# Design review: an antibody Fv against a LexA-type DNA-binding domain protein

The starting design was an antibody Fv that sat with CDR-H3 and its light chain against a bacterial LexA repressor DNA-binding domain-containing protein.

Target sequence: MKAYKDQRYTRKQGQYLAFIYYYMKINKMAPSESDMAKYFEVASSTVHGMVRELKAKKLIKSEAGKARSIQLMISRDELPDLE

Starting design: VH: EVQLVESGGGLVQPGGSLRLSCAASGFTLSKYSLNWVRQAPGKGLEWVGEIRAKKFGGTTHYAESVKGRFTISRDDSKNSLYLQMNSLKTEDTAVYYCARKRRFRINNVLIPTAMEPWGQGTTVTVSS VL: DIVMTQTPLSLSVTPGQPASISCKSSQSVTKNFDIDFLNWVLQKPGQSPQRLIYEASNRESGVPDRFSGSGSGTDFTLKISRVEAEDVGVYYCMQILSRVTFGQGTKLEIK

Folding the sequences together gives this model.
Amino acid sequence: MKAYKDQRYTRKQGQYLAFIYYYMKINKMAPSESDMAKYFEVASSTVHGMVRELKAKKLIKSEAGKARSIQLMISRDELPDLE
Amino acid sequence: EVQLVESGGGLVQPGGSLRLSCAASGFTLSKYSLNWVRQAPGKGLEWVGEIRAKKFGGTTHYAESVKGRFTISRDDSKNSLYLQMNSLKTEDTAVYYCARKRRFRINNVLIPTAMEPWGQGTTVTVSS
Amino acid sequence: DIVMTQTPLSLSVTPGQPASISCKSSQSVTKNFDIDFLNWVLQKPGQSPQRLIYEASNRESGVPDRFSGSGSGTDFTLKISRVEAEDVGVYYCMQILSRVTFGQGTKLEIK
Repeated sequence: MKAYKDQRYTRKQGQYLAFIYYYMKINKMAPSESDMAKYFEVASSTVHGMVRELKAKKLIKSEAGKARSIQLMISRDELPDLE
Repeated sequence: EVQLVESGGGLVQPGGSLRLSCAASGFTLSKYSLNWVRQAPGKGLEWVGEIRAKKFGGTTHYAESVKGRFTISRDDSKNSLYLQMNSLKTEDTAVYYCARKRRFRINNVLIPTAMEPWGQGTTVTVSS
Repeated sequence: DIVMTQTPLSLSVTPGQPASISCKSSQSVTKNFDIDFLNWVLQKPGQSPQRLIYEASNRESGVPDRFSGSGSGTDFTLKISRVEAEDVGVYYCMQILSRVTFGQGTKLEIK
């Protein structure tokens, strides 16, 4: 039996969403873009672009100019496993 | 597509040896912990052993029932996992699965999150 | 090792009726930040195991909402609100907190 995940996001977008979920659960605060860049081993510009895409899809929201303000707009059962 | 495919099963006499392979596609095998799980005919699932991702030390671990006889290894250049089985016994007769176990580390906290995919299995029969 | 104990080991259910499977662990499989390292897998006849429920209560994509998981710590339950013919197979609870261990399995059949 093959299970299908929500098609609201790409595989890579899903990894960022899962990271945000687990980071918040473990650390009791939202990750910074620097935390994401470190985890995914990518440039900060790549993370910034990804955050913009996720916001445009209404999968996250955040406050402009405020660090660590990311909030998930979907639930855990809509998220993939973090790799 | 993320996939694991086992091979190398067959009929072997007690005391013999056999080497199973598990080929990974769609992901880099060395980034994950890999497990061997077996299922004797008509029985439940039994963990056999694991090899951890390289970034978590690359260590191997075995069930007591196979320790000293079975060896897990991987070949990064072939993106493949191996199970070398020596001194085989009739109770080793089973379908052997490989399965990927995922872990991640956030702020020095190591969290296991998933055990998937599973391969289709390869059958080992140890019989006189 | 963490011992996983399932009850019952066999179920025979009339289509449309509910089913419930219990899984108990010898040690807690819940971390301090409330992650339950308990999976339910289904092995349909002739197939390899496939994940059904992860983190005790989250359905894998494509799993019908008639399946639900609950529990924490050492006591977990899988429920099927209305059993269908496609649900036949062996259900295993599996903990992934430490060395992976499995319950004995529960064979579900339609009568």

All structures and binding effects described here were computed from models of the complex, not measured. H: and L: mark the binder's heavy and light chains, and target residues have no prefix. Numbering is sequential along each chain rather than by an antibody scheme.

H:Phe104, H:Ile106, H:Val109, L:Phe33 and L:Ile35 covered a largely helical patch around Tyr22 and Ile26. Toward the target's C-terminus, salt bridges joined L:Glu55 to Arg76, L:Arg51 to Asp81, and H:Arg102 to Asp81 and Glu83. Each mutant was built on, and compared with, the best design so far, called the incumbent.

## H:p.Arg105Ile and H:p.Asn107Tyr

This pair was expected to reduce affinity greatly. H:Arg105 had grazed Tyr39, and H:Asn107 had hydrogen-bonded to Asn27. The mutant could not be placed reliably. A bulky ring may not have suited the small polar site, though neither mutation was tested alone.

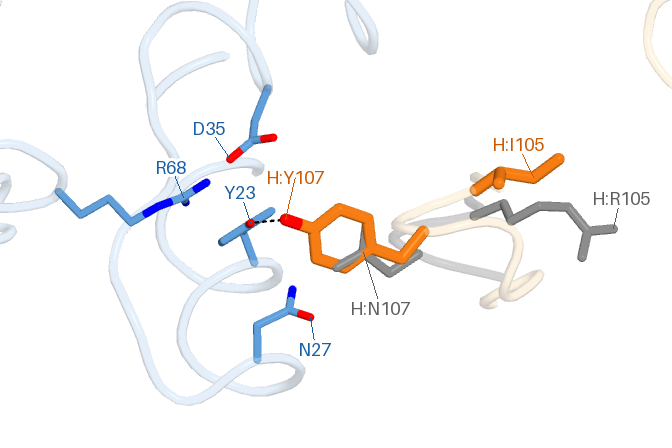
H:p.Arg105Ile and H:p.Asn107Tyr are shown near Tyr23, Asn27, Asp35 and Arg68, with old side chains gray, new ones orange and target residues blue. Here and below, any dashes link polar atoms that lie close in one sampled model; the discussion ignores those that don't recur across predictions.

## L:p.Tyr54Glu and L:p.Glu55Tyr

Swapping these neighbours gave a far poorer predicted binder, with no dependable model of the complex. Framework residue L:Tyr54 had hydrogen-bonded to Arg76 and the Leu79 backbone, while L:Glu55 had engaged both Tyr22 and Arg76. The exact placement of ring and acid apparently mattered.

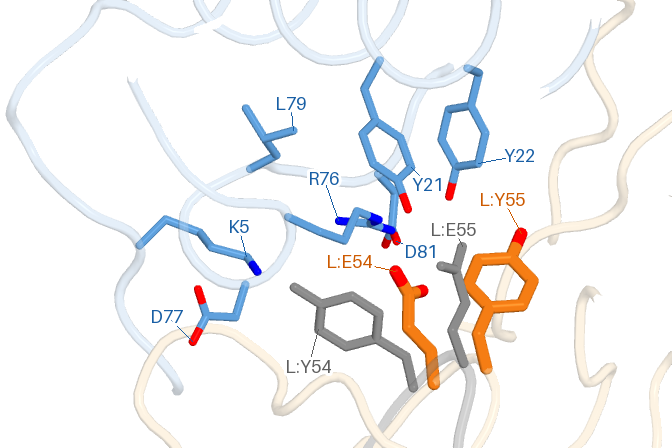
L:p.Tyr54Glu and L:p.Glu55Tyr are overlaid on the earlier pose beside Tyr22, Arg76 and Leu79.

## H:p.Lys101Gln and H:p.Met115Phe

Together these CDR-H3 mutations were predicted to be helpful, and the mutant became the incumbent. Neither position touched the target consistently, before or after, so direct contacts did not explain the gain. Elsewhere, an unfavourable approach of H:Glu116 to Asp81 disappeared, as did some packing by H:Thr113 and H:Ala114.

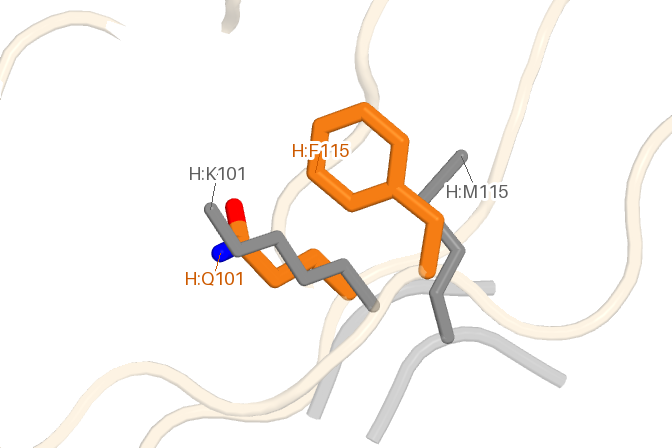
H:p.Lys101Gln and H:p.Met115Phe are shown with no target residue near enough to draw.

## H:p.Arg102Ser and L:p.Asn32Tyr

This combination was predicted to be harmless but no better, so the incumbent stayed. H:Arg102 had rested against Asp81 and Glu83, whereas serine only brushed Leu82 and Glu83. H:Tyr32 gained a hydrogen bond to Glu83, and L:Asp34 lost its backbone bond to Lys25, perhaps an even trade. Neither L:Asn32 nor its replacement made lasting contact.

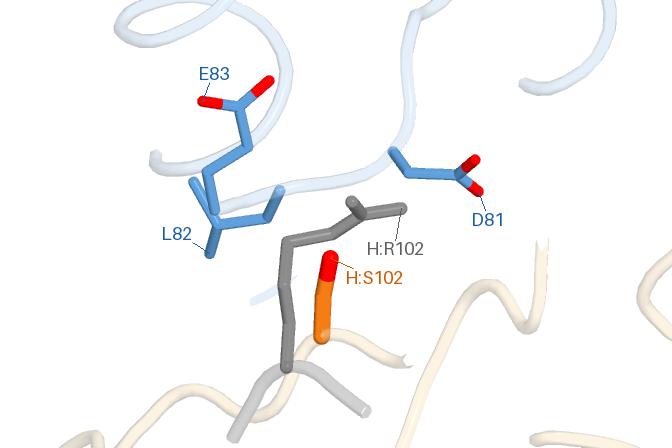
H:p.Arg102Ser is shown beside Asp81, Leu82 and Glu83.

## L:p.Ile35Gln and L:p.Ser61Trp

These mutations were predicted to be very harmful, leaving no trustworthy pose. In CDR-L1, L:Ile35 had lain against Tyr22 and Lys25, while L:Ser61 in CDR-L2 had scarcely reached Lys2. Either a polar amide in a packed site or a large indole at the rim could have been responsible.

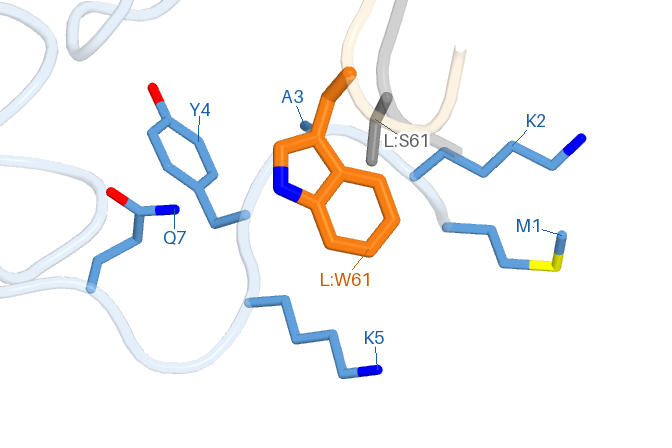
L:p.Ser61Trp is shown near the target's N-terminal residues, including Lys2.

## H:p.Phe104Met and L:p.Tyr54His

This mutant was a poorer predicted binder. Methionine kept the Leu82 contact of H:Phe104 but exchanged Tyr22 for Tyr39, and L:Glu55 also stopped packing against Tyr22. L:His54 met Asp81, as the incumbent's tyrosine had. Thinner coverage of Tyr22 was a plausible cause.

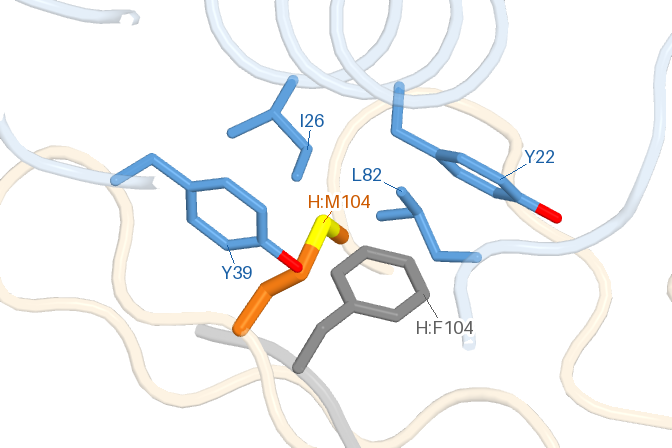
H:p.Phe104Met is shown among Tyr22, Ile26, Tyr39 and Leu82.

## H:p.Phe104Tyr and L:p.Asn58Trp

The two aromatic substitutions were expected to reduce affinity. H:Tyr104 held Leu82 but lost Tyr22, while L:Trp58 leaned on Arg76 as asparagine had. The added hydroxyl may have suited a hydrophobic site poorly, although the tryptophan could have shared the blame.

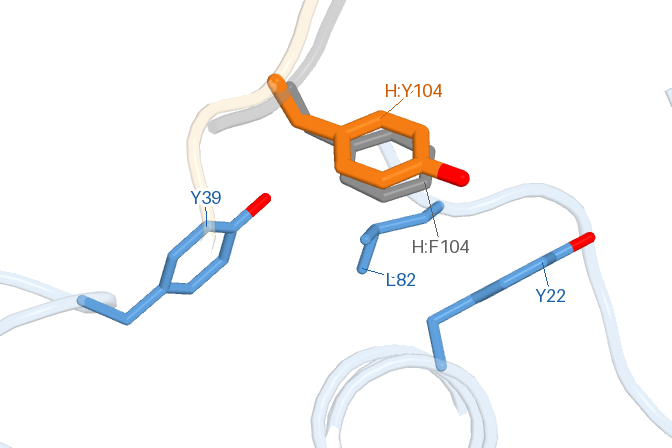
H:p.Phe104Tyr is shown with Tyr22, Tyr39 and Leu82.

## H:p.Phe104Leu and H:p.Ile106Thr

Shrinking both side chains was predicted to be harmful. The pose shifted, and leucine reached Phe19 and Tyr39 as well as Tyr22 and Leu82. Threonine hydrogen-bonded to Asn27 but gave up isoleucine's contacts with Phe19 and Tyr22. The new contacts seemingly could not replace the original hydrophobic fit.

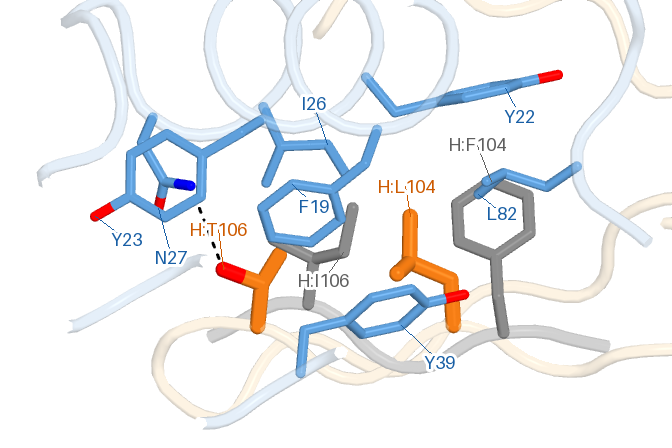
H:p.Phe104Leu and H:p.Ile106Thr are shown with Phe19, Tyr22, Asn27, Tyr39 and Leu82.

## H:p.Arg102Ser

Alone, this mutation was expected to enhance affinity, and it was carried forward. Serine again surrendered arginine's packing against Asp81 and Glu83, while H:Tyr32 bonded to and rested against Glu83, and H:Ala114 met Asp81. The small side chain probably let its neighbours reach the target's tail. By inference, L:p.Asn32Tyr had cancelled this benefit earlier.

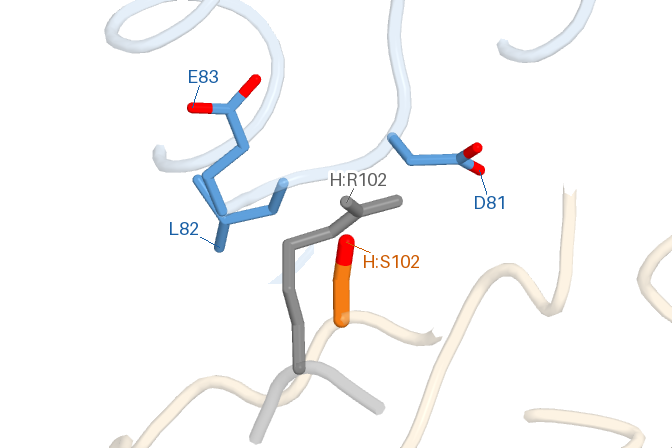
H:p.Arg102Ser is shown next to Asp81, Leu82 and Glu83.

## H:p.Tyr32Lys and H:p.Arg105Phe

A far poorer predicted binder resulted from this pair. In CDR-H1, lysine bonded to the Glu83 backbone but lacked tyrosine's packing, and H:Phe105 lost arginine's faint touch on Tyr39. H:Arg100 also came close to the similarly charged Arg11. Positive charge seemed no substitute for the ring, though losing H:Arg105 may also have mattered.

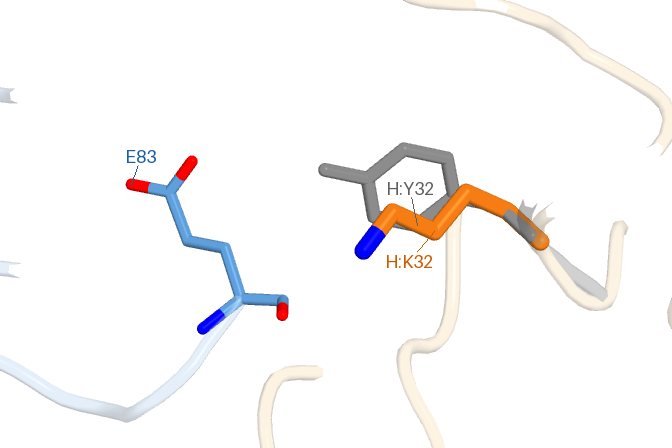
H:p.Tyr32Lys is shown by Glu83, with the old binder overlaid on the new pose.

## H:p.Ile111Val and L:p.Asn58Arg

These mutations were expected to reduce affinity. H:Val111 skimmed Ile26 just as isoleucine had. L:Arg58 added hydrogen bonds to Tyr22 and the backbones of Arg76 and Leu79, but placed a positive charge beside Arg76, whose salt bridge to L:Glu55 was lost. That electrostatic cost may have outweighed the new bonds.

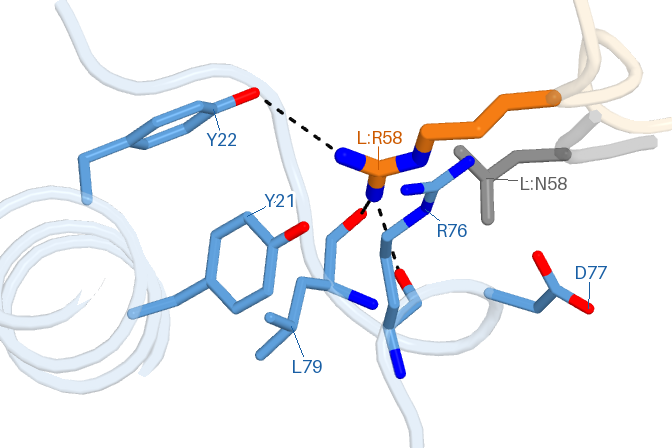
L:p.Asn58Arg is shown with Tyr22, Arg76, Asp77 and Leu79.

## H:p.Ser102Glu and H:p.Ala114Asp

Adding two acids to CDR-H3 was predicted to be severely harmful, and no reliable complex emerged. H:Ser102 had sat lightly by Leu82 and Glu83, and H:Ala114 against Asp81. Repulsion from this acidic tail was the likely explanation.

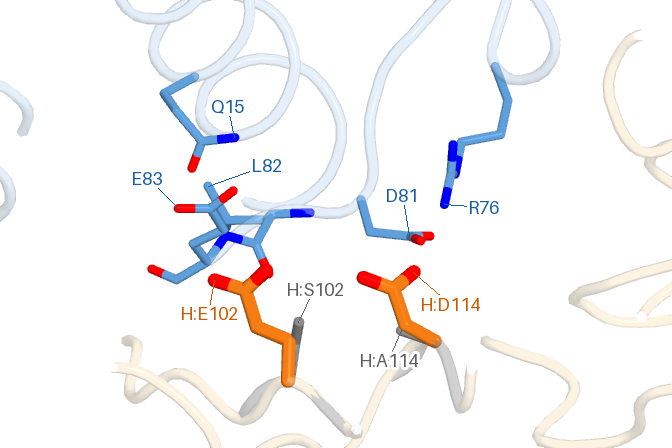
H:p.Ser102Glu and H:p.Ala114Asp are overlaid on the earlier pose near Asp81, Leu82 and Glu83.

## H:p.Asn107Ser and L:p.Asn58Tyr

This mutant was a better predicted binder and replaced the incumbent. Serine preserved the hydrogen bond to Asn27, tyrosine preserved the packing against Arg76 and Asp77, and H:Val109 regained contact with Ile26. The loop may have settled more closely, but neither mutation could be credited alone.

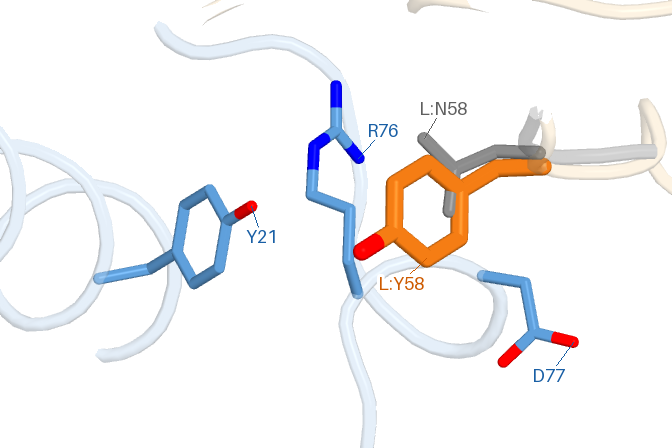
L:p.Asn58Tyr is shown beside Tyr21, Arg76 and Asp77.

## H:p.Glu116Asn and L:p.Tyr58Asn

Expected to enhance affinity together, both mutations were kept. H:Glu116 had again been lying near Asp81, and the neutral asparagine only brushed that acid. The restored L:Asn58 still met Arg76 and Asp77, while H:Ser102 gained a hydrogen bond to the Leu82 backbone. Relief of repulsion was a plausible reason, though it was not isolated from the reversion.

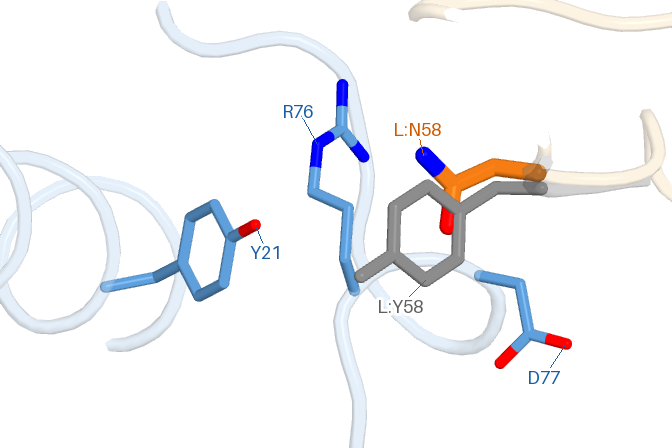
L:p.Tyr58Asn is shown beside Tyr21, Arg76 and Asp77.

## H:p.Phe104Tyr and L:p.Phe33Ile

This pair was predicted to be strongly harmful. H:Tyr104 still met Tyr22 and Leu82, and L:Ile33 still met Ile26, so local contacts did not explain the drop. Farther away, H:Tyr32 lost its hold on Glu83, which a new salt bridge from L:Asp34 to Lys25 apparently did not offset.

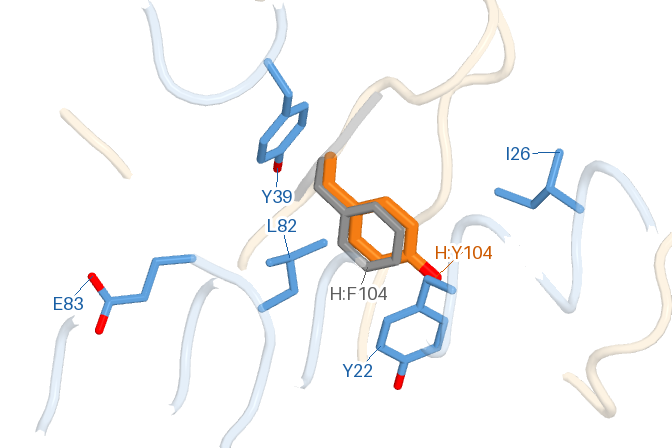
H:p.Phe104Tyr is shown with Tyr22, Ile26, Tyr39, Leu82 and Glu83.

## The best design and what the target favoured

The last incumbent was a far better predicted binder than the start. It carried H:p.Lys101Gln, H:p.Arg102Ser, H:p.Asn107Ser, H:p.Met115Phe and H:p.Glu116Asn with the original light chain.

Best design: VH: EVQLVESGGGLVQPGGSLRLSCAASGFTLSKYSLNWVRQAPGKGLEWVGEIRAKKFGGTTHYAESVKGRFTISRDDSKNSLYLQMNSLKTEDTAVYYCARQSRFRISNVLIPTAFNPWGQGTTVTVSS VL: DIVMTQTPLSLSVTPGQPASISCKSSQSVTKNFDIDFLNWVLQKPGQSPQRLIYEASNRESGVPDRFSGSGSGTDFTLKISRVEAEDVGVYYCMQILSRVTFGQGTKLEIK

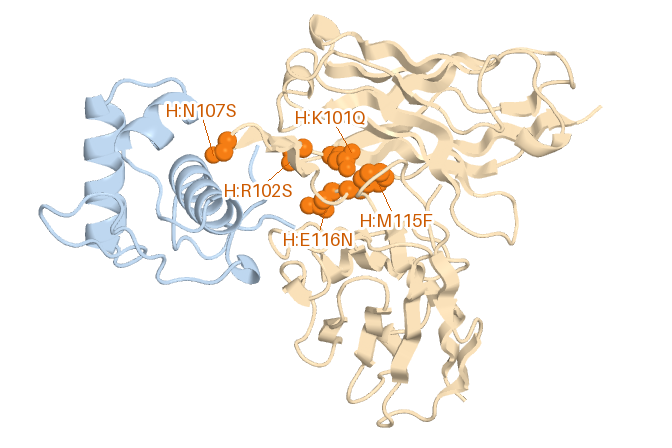
The whole final complex is shown with the target pale blue, the binder pale orange and side chains that differ from the start as orange spheres.

The predictions favoured hydrophobic cover over Tyr22, Ile26 and their neighbours, supplied by H:Phe104, H:Ile106, H:Val109, L:Phe33 and L:Ile35. Every mutant that replaced H:Phe104 fared worse, although each carried a second mutation. Around this core, the best models had a small polar residue at H:107 for Asn27, L:Tyr54 and L:Glu55 for Arg76, L:Arg51 for Asp81, and H:Tyr32 for Glu83.

Near the acidic tail, the predictions preferred neutral side chains: serine at H:102, the only change isolated, and probably asparagine at H:116. They weighed against acids facing Asp81 and Glu83, positive charge beside Arg76, and polar substitutions in the hydrophobic core.